Scientist: The target is a bacterial peptidase MA-like domain-containing protein.

Target sequence: MEKKYLQFKISKNIDINLFFEYIKQSKNNKETLSKFIDKDNFYIDREQVFYFVNRVYERDSDNIEKNIKKVEDSWNLKQDFFDKEIIRLFKSDAYPQGNINAYPSIWPIYGRSFDKSLITFPYKNGVNEAVFVLSHEILHIIFYDYIFLKYKFSSEKMSSKKVWDFSEVINVIIQNQKEWRKNYILEAKPYFEHQALYNKLLKLWNKNPDIDFLIKNCLF

Starting minibinder: MEILEFRLNLNGKRYILRLIIEFGEDGSTPKVIAELYQVDDDDDDDEEAIEIAIEFIKFFLEAL

Here is the predicted structure of the unmutated complex.
Amino acid sequence: MEKKYLQFKISKNIDINLFFEYIKQSKNNKETLSKFIDKDNFYIDREQVFYFVNRVYERDSDNIEKNIKKVEDSWNLKQDFFDKEIIRLFKSDAYPQGNINAYPSIWPIYGRSFDKSLITFPYKNGVNEAVFVLSHEILHIIFYDYIFLKYKFSSEKMSSKKVWDFSEVINVIIQNQKEWRKNYILEAKPYFEHQALYNKLLKLWNKNPDIDFLIKNCLF
Amino acid sequence: MEILEFRLNLNGKRYILRLIIEFGEDGSTPKVIAELYQVDDDDDDDEEAIEIAIEFIKFFLEAL
Repeated sequence: MEKKYLQFKISKNIDINLFFEYIKQSKNNKETLSKFIDKDNFYIDREQVFYFVNRVYERDSDNIEKNIKKVEDSWNLKQDFFDKEIIRLFKSDAYPQGNINAYPSIWPIYGRSFDKSLITFPYKNGVNEAVFVLSHEILHIIFYDYIFLKYKFSSEKMSSKKVWDFSEVINVIIQNQKEWRKNYILEAKPYFEHQALYNKLLKLWNKNPDIDFLIKNCLF
Repeated sequence: MEILEFRLNLNGKRYILRLIIEFGEDGSTPKVIAELYQVDDDDDDDEEAIEIAIEFIKFFLEAL
């Protein structure tokens, strides 16, 4: 397939936004950053973070450019496999419809925004890990499009915890298939709280390796 | 030398977290000093606030 749905870009501004989104989404007493830091009482203006990010980009510009090139090249080498697998798993009508932007980041987190169709990856992390995570996030986009188009799930059902849990676990099952491990060299692990769902879905998958079979048994 | 200051309001107490960063040449590890000041000059330690400040420090250190 020659259509490019994944674009690789560098953006300091996206990287600054990722910092602020991380603060907002921290959990437990890491959530304390967002919970205890009232907007009116929290002081770090955007200019200080911009200055920090700018200095790191100045120091590491060559490394950032080399990293994004390596990740893009690795993705391009694996894209034929990924596209064939999407067609096999979701049929042709599940193929990504819009552009997805991938950005290197100085932060030690993998960021995503489905609303803005963007994914970030730490430039200091391994290239194989970044490509694996890209495939994971794009699988999410494809899955949500698939259940919306084929099963006509309501907005409420689409945003449910049940669908989110299923989406994470089905990715683990897909990404741990033998050919996926050969191509991406990494294994996926279910989140700690998903172990029971993973065992259930894996049993169903071993009986019938069909995503629709799993959806009909678990999301209805 | 670069200085970042974070003002934190945790459990009714105000803190300033300062990161003093001395960038070196390409590939060298930067020198970083982290300082945490309690603005309200209260004798109570807030372990939760200290843990949050440490997470902030780690996040920036890993970016360097």

All structures and effects on binding here are computed predictions, not measurements.

Is phenylalanine in place of the binder's Leu4 likely to strengthen binding?

Colleague: Yes, likely, and this variant becomes the incumbent, the design to beat. On the binder's first strand, leucine lies against target Gln48 and Phe52. Phenylalanine keeps Phe52 and trades Gln48 for Tyr51 and Arg55, suggesting that a broad ring suits this aromatic patch.

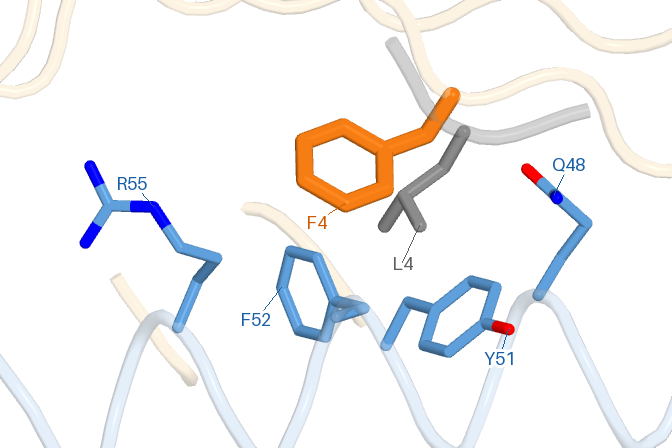
Phenylalanine in place of Leu4, with the old side chain gray, the new one orange, and target Gln48, Tyr51, Phe52 and Arg55 blue. Each close-up shows one of several predicted models, with close polar atoms joined by dashes; the text goes by what most predictions agree on, which may be fewer bonds.

Scientist: I need a binder at least as good as the incumbent. Do lysine in place of Phe23, glycine in place of Pro30 and arginine in place of Glu62 clear that bar?

Colleague: No, the variant is predicted to fall short. The binder's Phe23 loop loses its hold on target Arg55 and Arg59, where a positive lysine is plausibly unwelcome. Position 62 still meets target Pro108, but no substitution can be blamed individually.

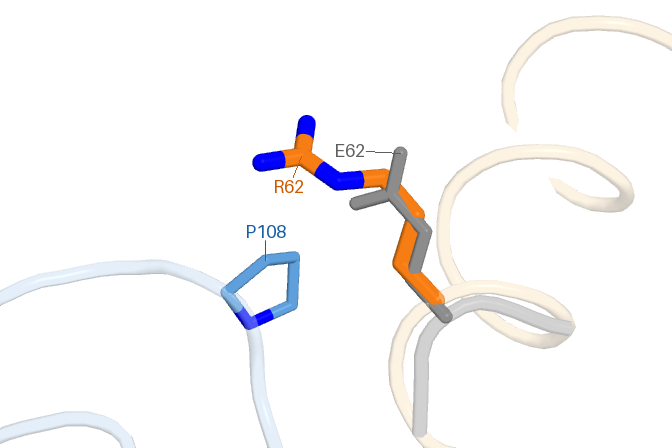
Arginine in place of Glu62, beside target Pro108.

Scientist: How does the binder fare with isoleucine in place of Glu48 and methionine in place of Ile52?

Colleague: About equally in the predictions, so the incumbent stays. On the binder's helix, position 48 lets go of target Phe36, while methionine keeps Phe36 but loses Leu33. Those lost contacts seem dispensable here.

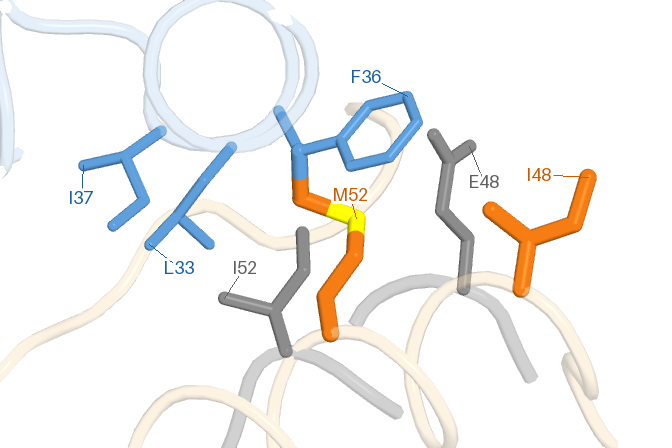
Methionine in place of Ile52 and isoleucine in place of Glu48, near target Leu33, Phe36 and Ile37.

Scientist: Classify the effect on binding of alanine in place of Leu10, threonine in place of Ile52 and valine in place of Phe56.

Colleague: Predicted binding decreases. The binder's Phe56 reaches a hydrophobic cluster of target Phe19, Ile23, Leu33, Phe42 and Ile44, whereas valine finds no lasting partner. Ala10 and Thr52 still touch the target, but shrinking three side chains together probably leaves this surface poorly filled.

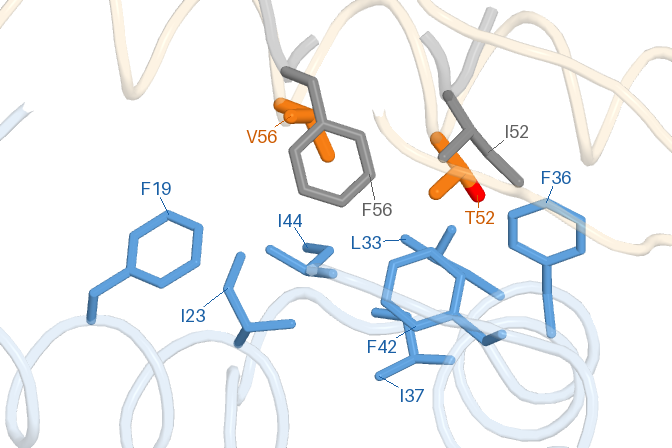
Valine in place of Phe56 and threonine in place of Ile52, near target Phe19, Leu33, Phe36 and Phe42.

Scientist: Are leucine in place of Phe23 and valine in place of Ile52 likely to strengthen binding?

Colleague: No, they are predicted to weaken it. Both trim interface side chains, one facing target Arg55 and Arg59, the other Leu33 and Phe36. The variant cannot be placed reliably on the target, so its contacts offer no explanation.

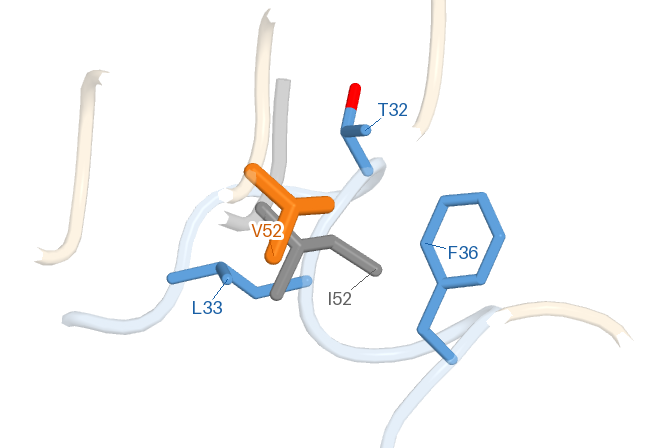
Valine in place of Ile52, with target Thr32, Leu33 and Phe36.

Scientist: Does a variant with isoleucine in place of Asn9, leucine in place of Phe60 and serine in place of Glu62 match the incumbent?

Colleague: Yes, it is predicted to surpass it, and all three carry forward. Isoleucine keeps the backbone hydrogen bond to target Tyr43 and lies along Asn41, Phe42 and Tyr43, while binder Asn11 and Gly12 gain backbone bonds to Asn41. On the helix, Leu60 keeps target Phe19 and Phe52 but loses Trp107, and Ser62 keeps Pro108. Isoleucine's preference for strands may help the pairing, though its contribution is not isolated.

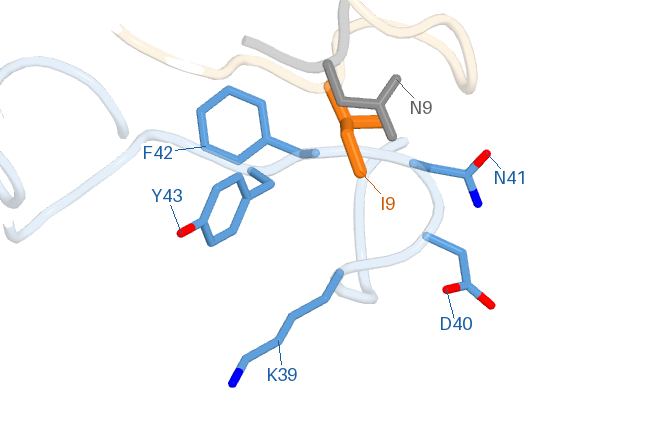
Isoleucine in place of Asn9, alongside target Asn41, Phe42 and Tyr43.

Scientist: How do tyrosine in place of Phe4, methionine in place of Phe6 and tyrosine in place of Phe56 fare?

Colleague: Far worse in the predictions, with no trustworthy bound arrangement. The three phenylalanines cover largely nonpolar target surface, including Phe52, Val49 and Phe19 respectively. Burying hydroxyls or losing a ring could be costly, but that is conjecture.

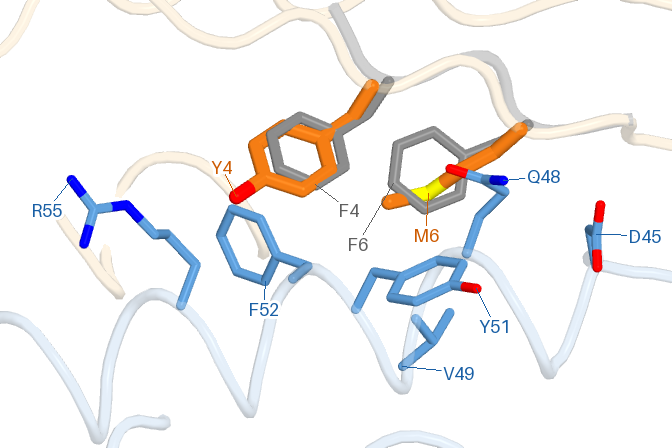
Tyrosine in place of Phe4 and methionine in place of Phe6, with target Gln48, Val49, Tyr51 and Phe52.

Scientist: How would you classify isoleucine in place of Leu8?

Colleague: Predicted binding is greatly decreased. Leucine, on the first strand, rests against target Ile44, while isoleucine only grazes Phe42, Tyr43 and Ile44. Binder Asn11 also loses its backbone bond to target Asn41. The two side chains are isomers, so branching next to the backbone probably fits poorly here.

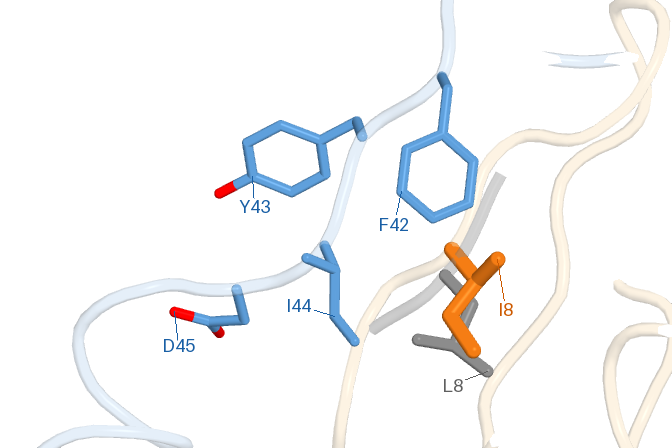
Isoleucine in place of Leu8, near target Phe42, Tyr43 and Ile44.

Scientist: Are methionine in place of Leu10 and isoleucine in place of Phe56 likely to strengthen binding?

Colleague: No, the prediction is about neutral, and neither is kept. Methionine preserves the contact with target Phe42, and position 56 shifts from target Phe19 and Ile44 to Phe42. Both sites seem to tolerate some hydrophobic variation.

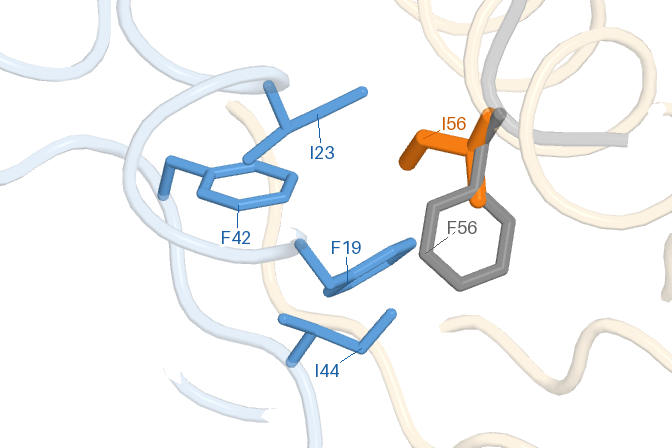
Isoleucine in place of Phe56, with target Phe19, Ile23, Phe42 and Ile44.

Scientist: Do proline in place of Glu5, isoleucine in place of Leu8 and tyrosine in place of Phe23 meet the incumbent's standard?

Colleague: No, the modelled variant falls short. Proline touches target Gln48 but loses the backbone hydrogen bond to it, consistent with having no amide hydrogen. Tyrosine keeps target Arg59 without Arg55, and Ile8, already unfavorable alone, slips off target Ile44.

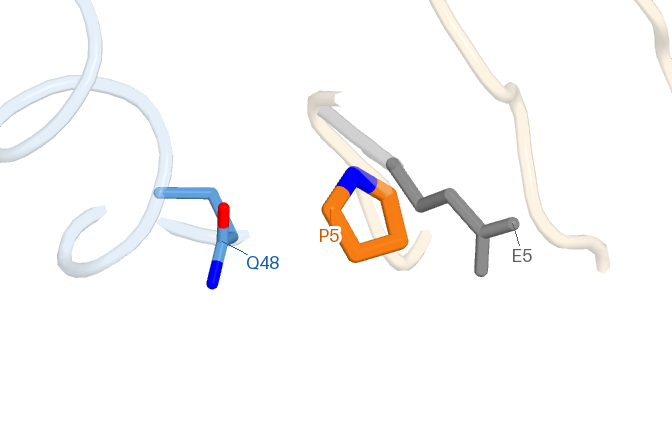
Proline in place of Glu5, beside target Gln48.

Scientist: How does the binder fare with glutamine in place of Asn11, isoleucine in place of Phe23 and leucine in place of Phe59?

Colleague: Worse, by prediction. Leucine retains the helix's contacts, including target Tyr22 and Trp107. However, glutamine loses target Phe36, and isoleucine leaves target Arg55 and only brushes Arg59. These loop losses may explain the decline.

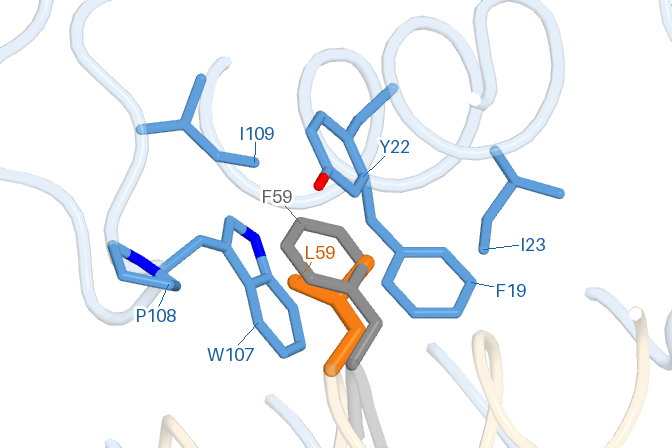
Leucine in place of Phe59, among target Phe19, Tyr22, Trp107 and Pro108.

Scientist: Classify the effect of tyrosine in place of Ile52 with valine in place of Phe56.

Colleague: Predicted binding increases, making this the incumbent. Isoleucine touches target Thr32 and Leu33, whereas tyrosine spans Ile23, Leu33, Ile37 and Phe42 and hydrogen-bonds to the Ile23 backbone. Binder Asn11 gains bonds to the backbone of target Phe36 and Asp38. Valine hardly reaches the target, so tyrosine may be filling space left by Phe56, as the earlier threonine could not.

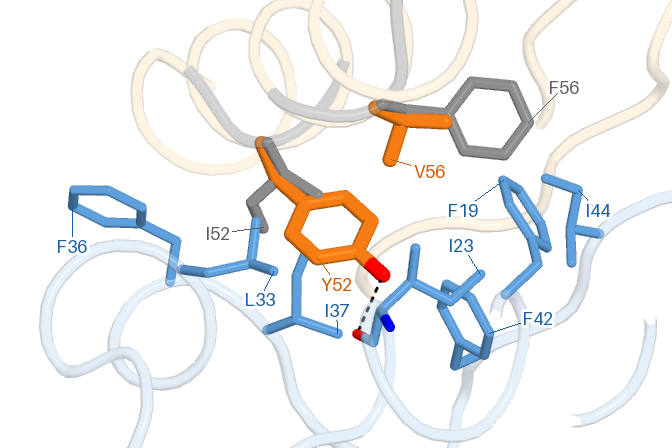
Tyrosine in place of Ile52 and valine in place of Phe56, with target Phe19, Ile23, Leu33, Ile37 and Phe42.

Scientist: Are isoleucine in place of Leu8, glutamate in place of Ile16 and threonine in place of Val32 likely to help binding?

Colleague: No, they are expected to weaken it greatly. Position 8 still meets target Ile44, and the other two have no stable target contact before or after. Binder Asn11 loses its bond to target Phe36, but contacts explain little. Besides Ile8's earlier penalty, polar substitutions in the second and third strands might unsettle the fold.

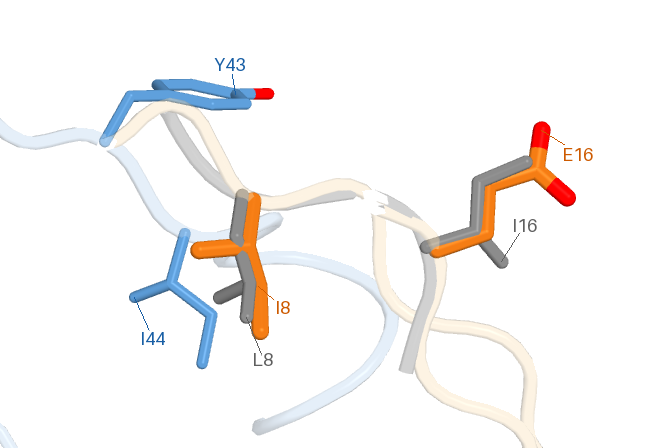
Isoleucine in place of Leu8 and glutamate in place of Ile16, with target Tyr43 and Ile44.

Scientist: Do threonine in place of Phe23, isoleucine in place of Ala49 and methionine in place of Leu64 clear the incumbent's bar?

Colleague: No, they fall far short in the predictions. Isoleucine gains target Phe36, and methionine preserves the terminal contacts with target Phe52 and Arg59. Threonine, though, abandons target Arg55 and Arg59, making the missing ring a suspect again.

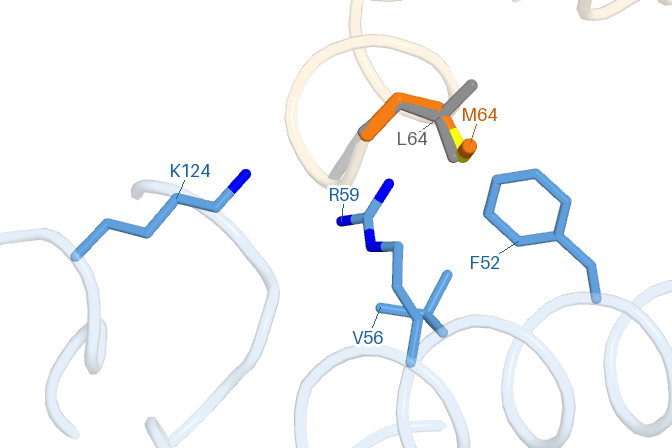
Methionine in place of Leu64, near target Phe52, Val56, Arg59 and Lys124.

Scientist: How do isoleucine in place of Leu8 and arginine in place of Glu51 fare?

Colleague: Far worse, as modelled. Neither residue at helix position 51 holds onto the target. Ile8 keeps target Ile44, while binder Asn11 loses its bond to target Asp38. These small changes hardly explain the drop, but Ile8's result alone points to it.

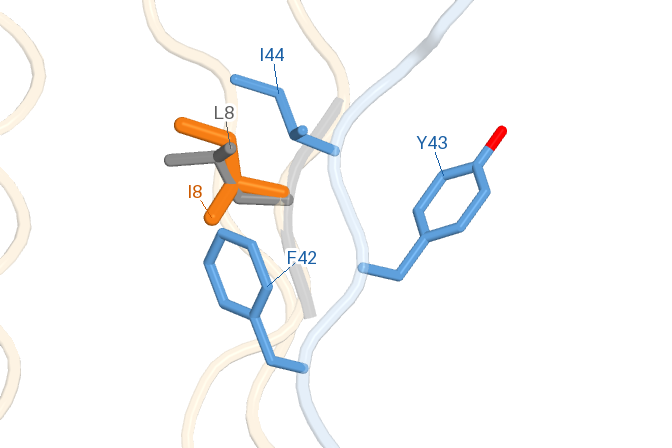
Isoleucine in place of Leu8, beside target Phe42, Tyr43 and Ile44.

Scientist: Classify isoleucine in place of Leu8 with phenylalanine in place of Tyr52.

Colleague: Computed binding decreases. Phenylalanine keeps tyrosine's hydrophobic partners but loses the bond to target Ile23, and binder Asn11 loses its bonds to target Phe36 and Asp38. With Ile8 also present, still against target Ile44, the hydroxyl's value remains uncertain.

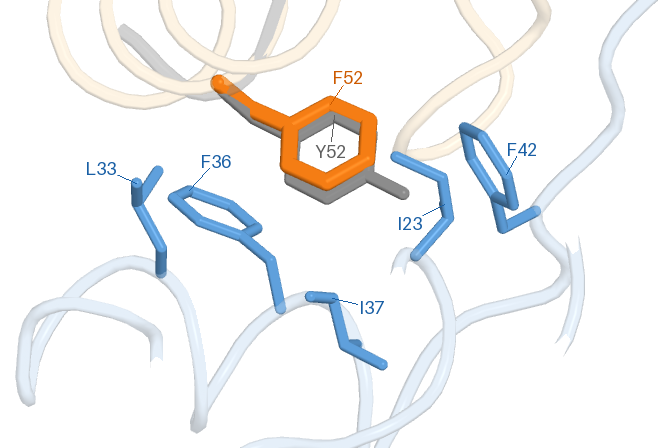
Phenylalanine in place of Tyr52, among target Ile23, Leu33, Ile37 and Phe42.

Scientist: Is valine in place of Ser62 likely to strengthen binding?

Colleague: No, it is predicted to weaken it sharply. Both touch target Pro108, yet distant hydrogen bonds disappear, from binder Asn11 to target Phe36 and Asp38 and from binder Tyr52 to target Ile23. Valine is a poor helix former and may shift how the helix sits.

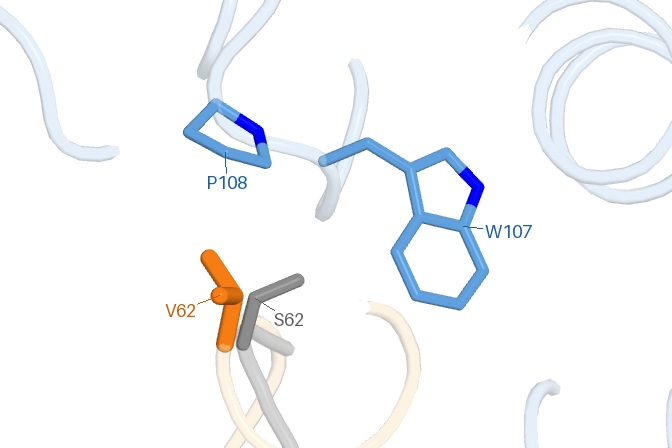
Valine in place of Ser62, near target Trp107 and Pro108.

Scientist: Which design comes out best overall?

Colleague: The incumbent carrying Phe4, Ile9, Tyr52, Val56, Leu60 and Ser62. It is predicted to bind far better than the starting design, with a confidently modelled interface.

Its sequence: MEIFEFRLILNGKRYILRLIIEFGEDGSTPKVIAELYQVDDDDDDDEEAIEYAIEVIKFLLSAL

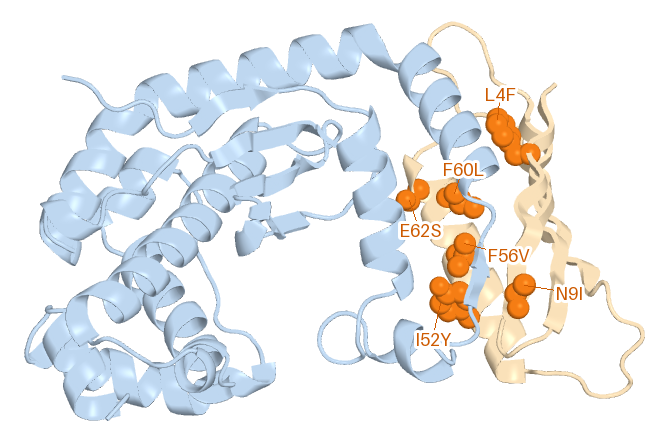
The final complex, with the target pale blue, the binder pale orange and side chains that differ from the start as orange spheres.

Scientist: What does this target want from a binder?

Colleague: The predictions favor a strand and adjoining loop that pair with the backbone of target Asn41, Tyr43 and Asp45. Along that strand they favor Phe4 against target Tyr51, Phe52 and Arg55, Leu8 against target Ile44, and hydrophobic residues at 6, 9 and 10. They also favor Phe23 against target Arg55 and Arg59: every variant replacing it does worse, though none changes it alone.

On the helix, they favor Tyr52 paired with a small Val56, and nonpolar residues at 59, 60 and 63 over target Phe19, Phe52 and Trp107. They argue most clearly against isoleucine at binder position 8 and valine at 62, and more tentatively against proline at 5 or shrinking 52 and 56 together.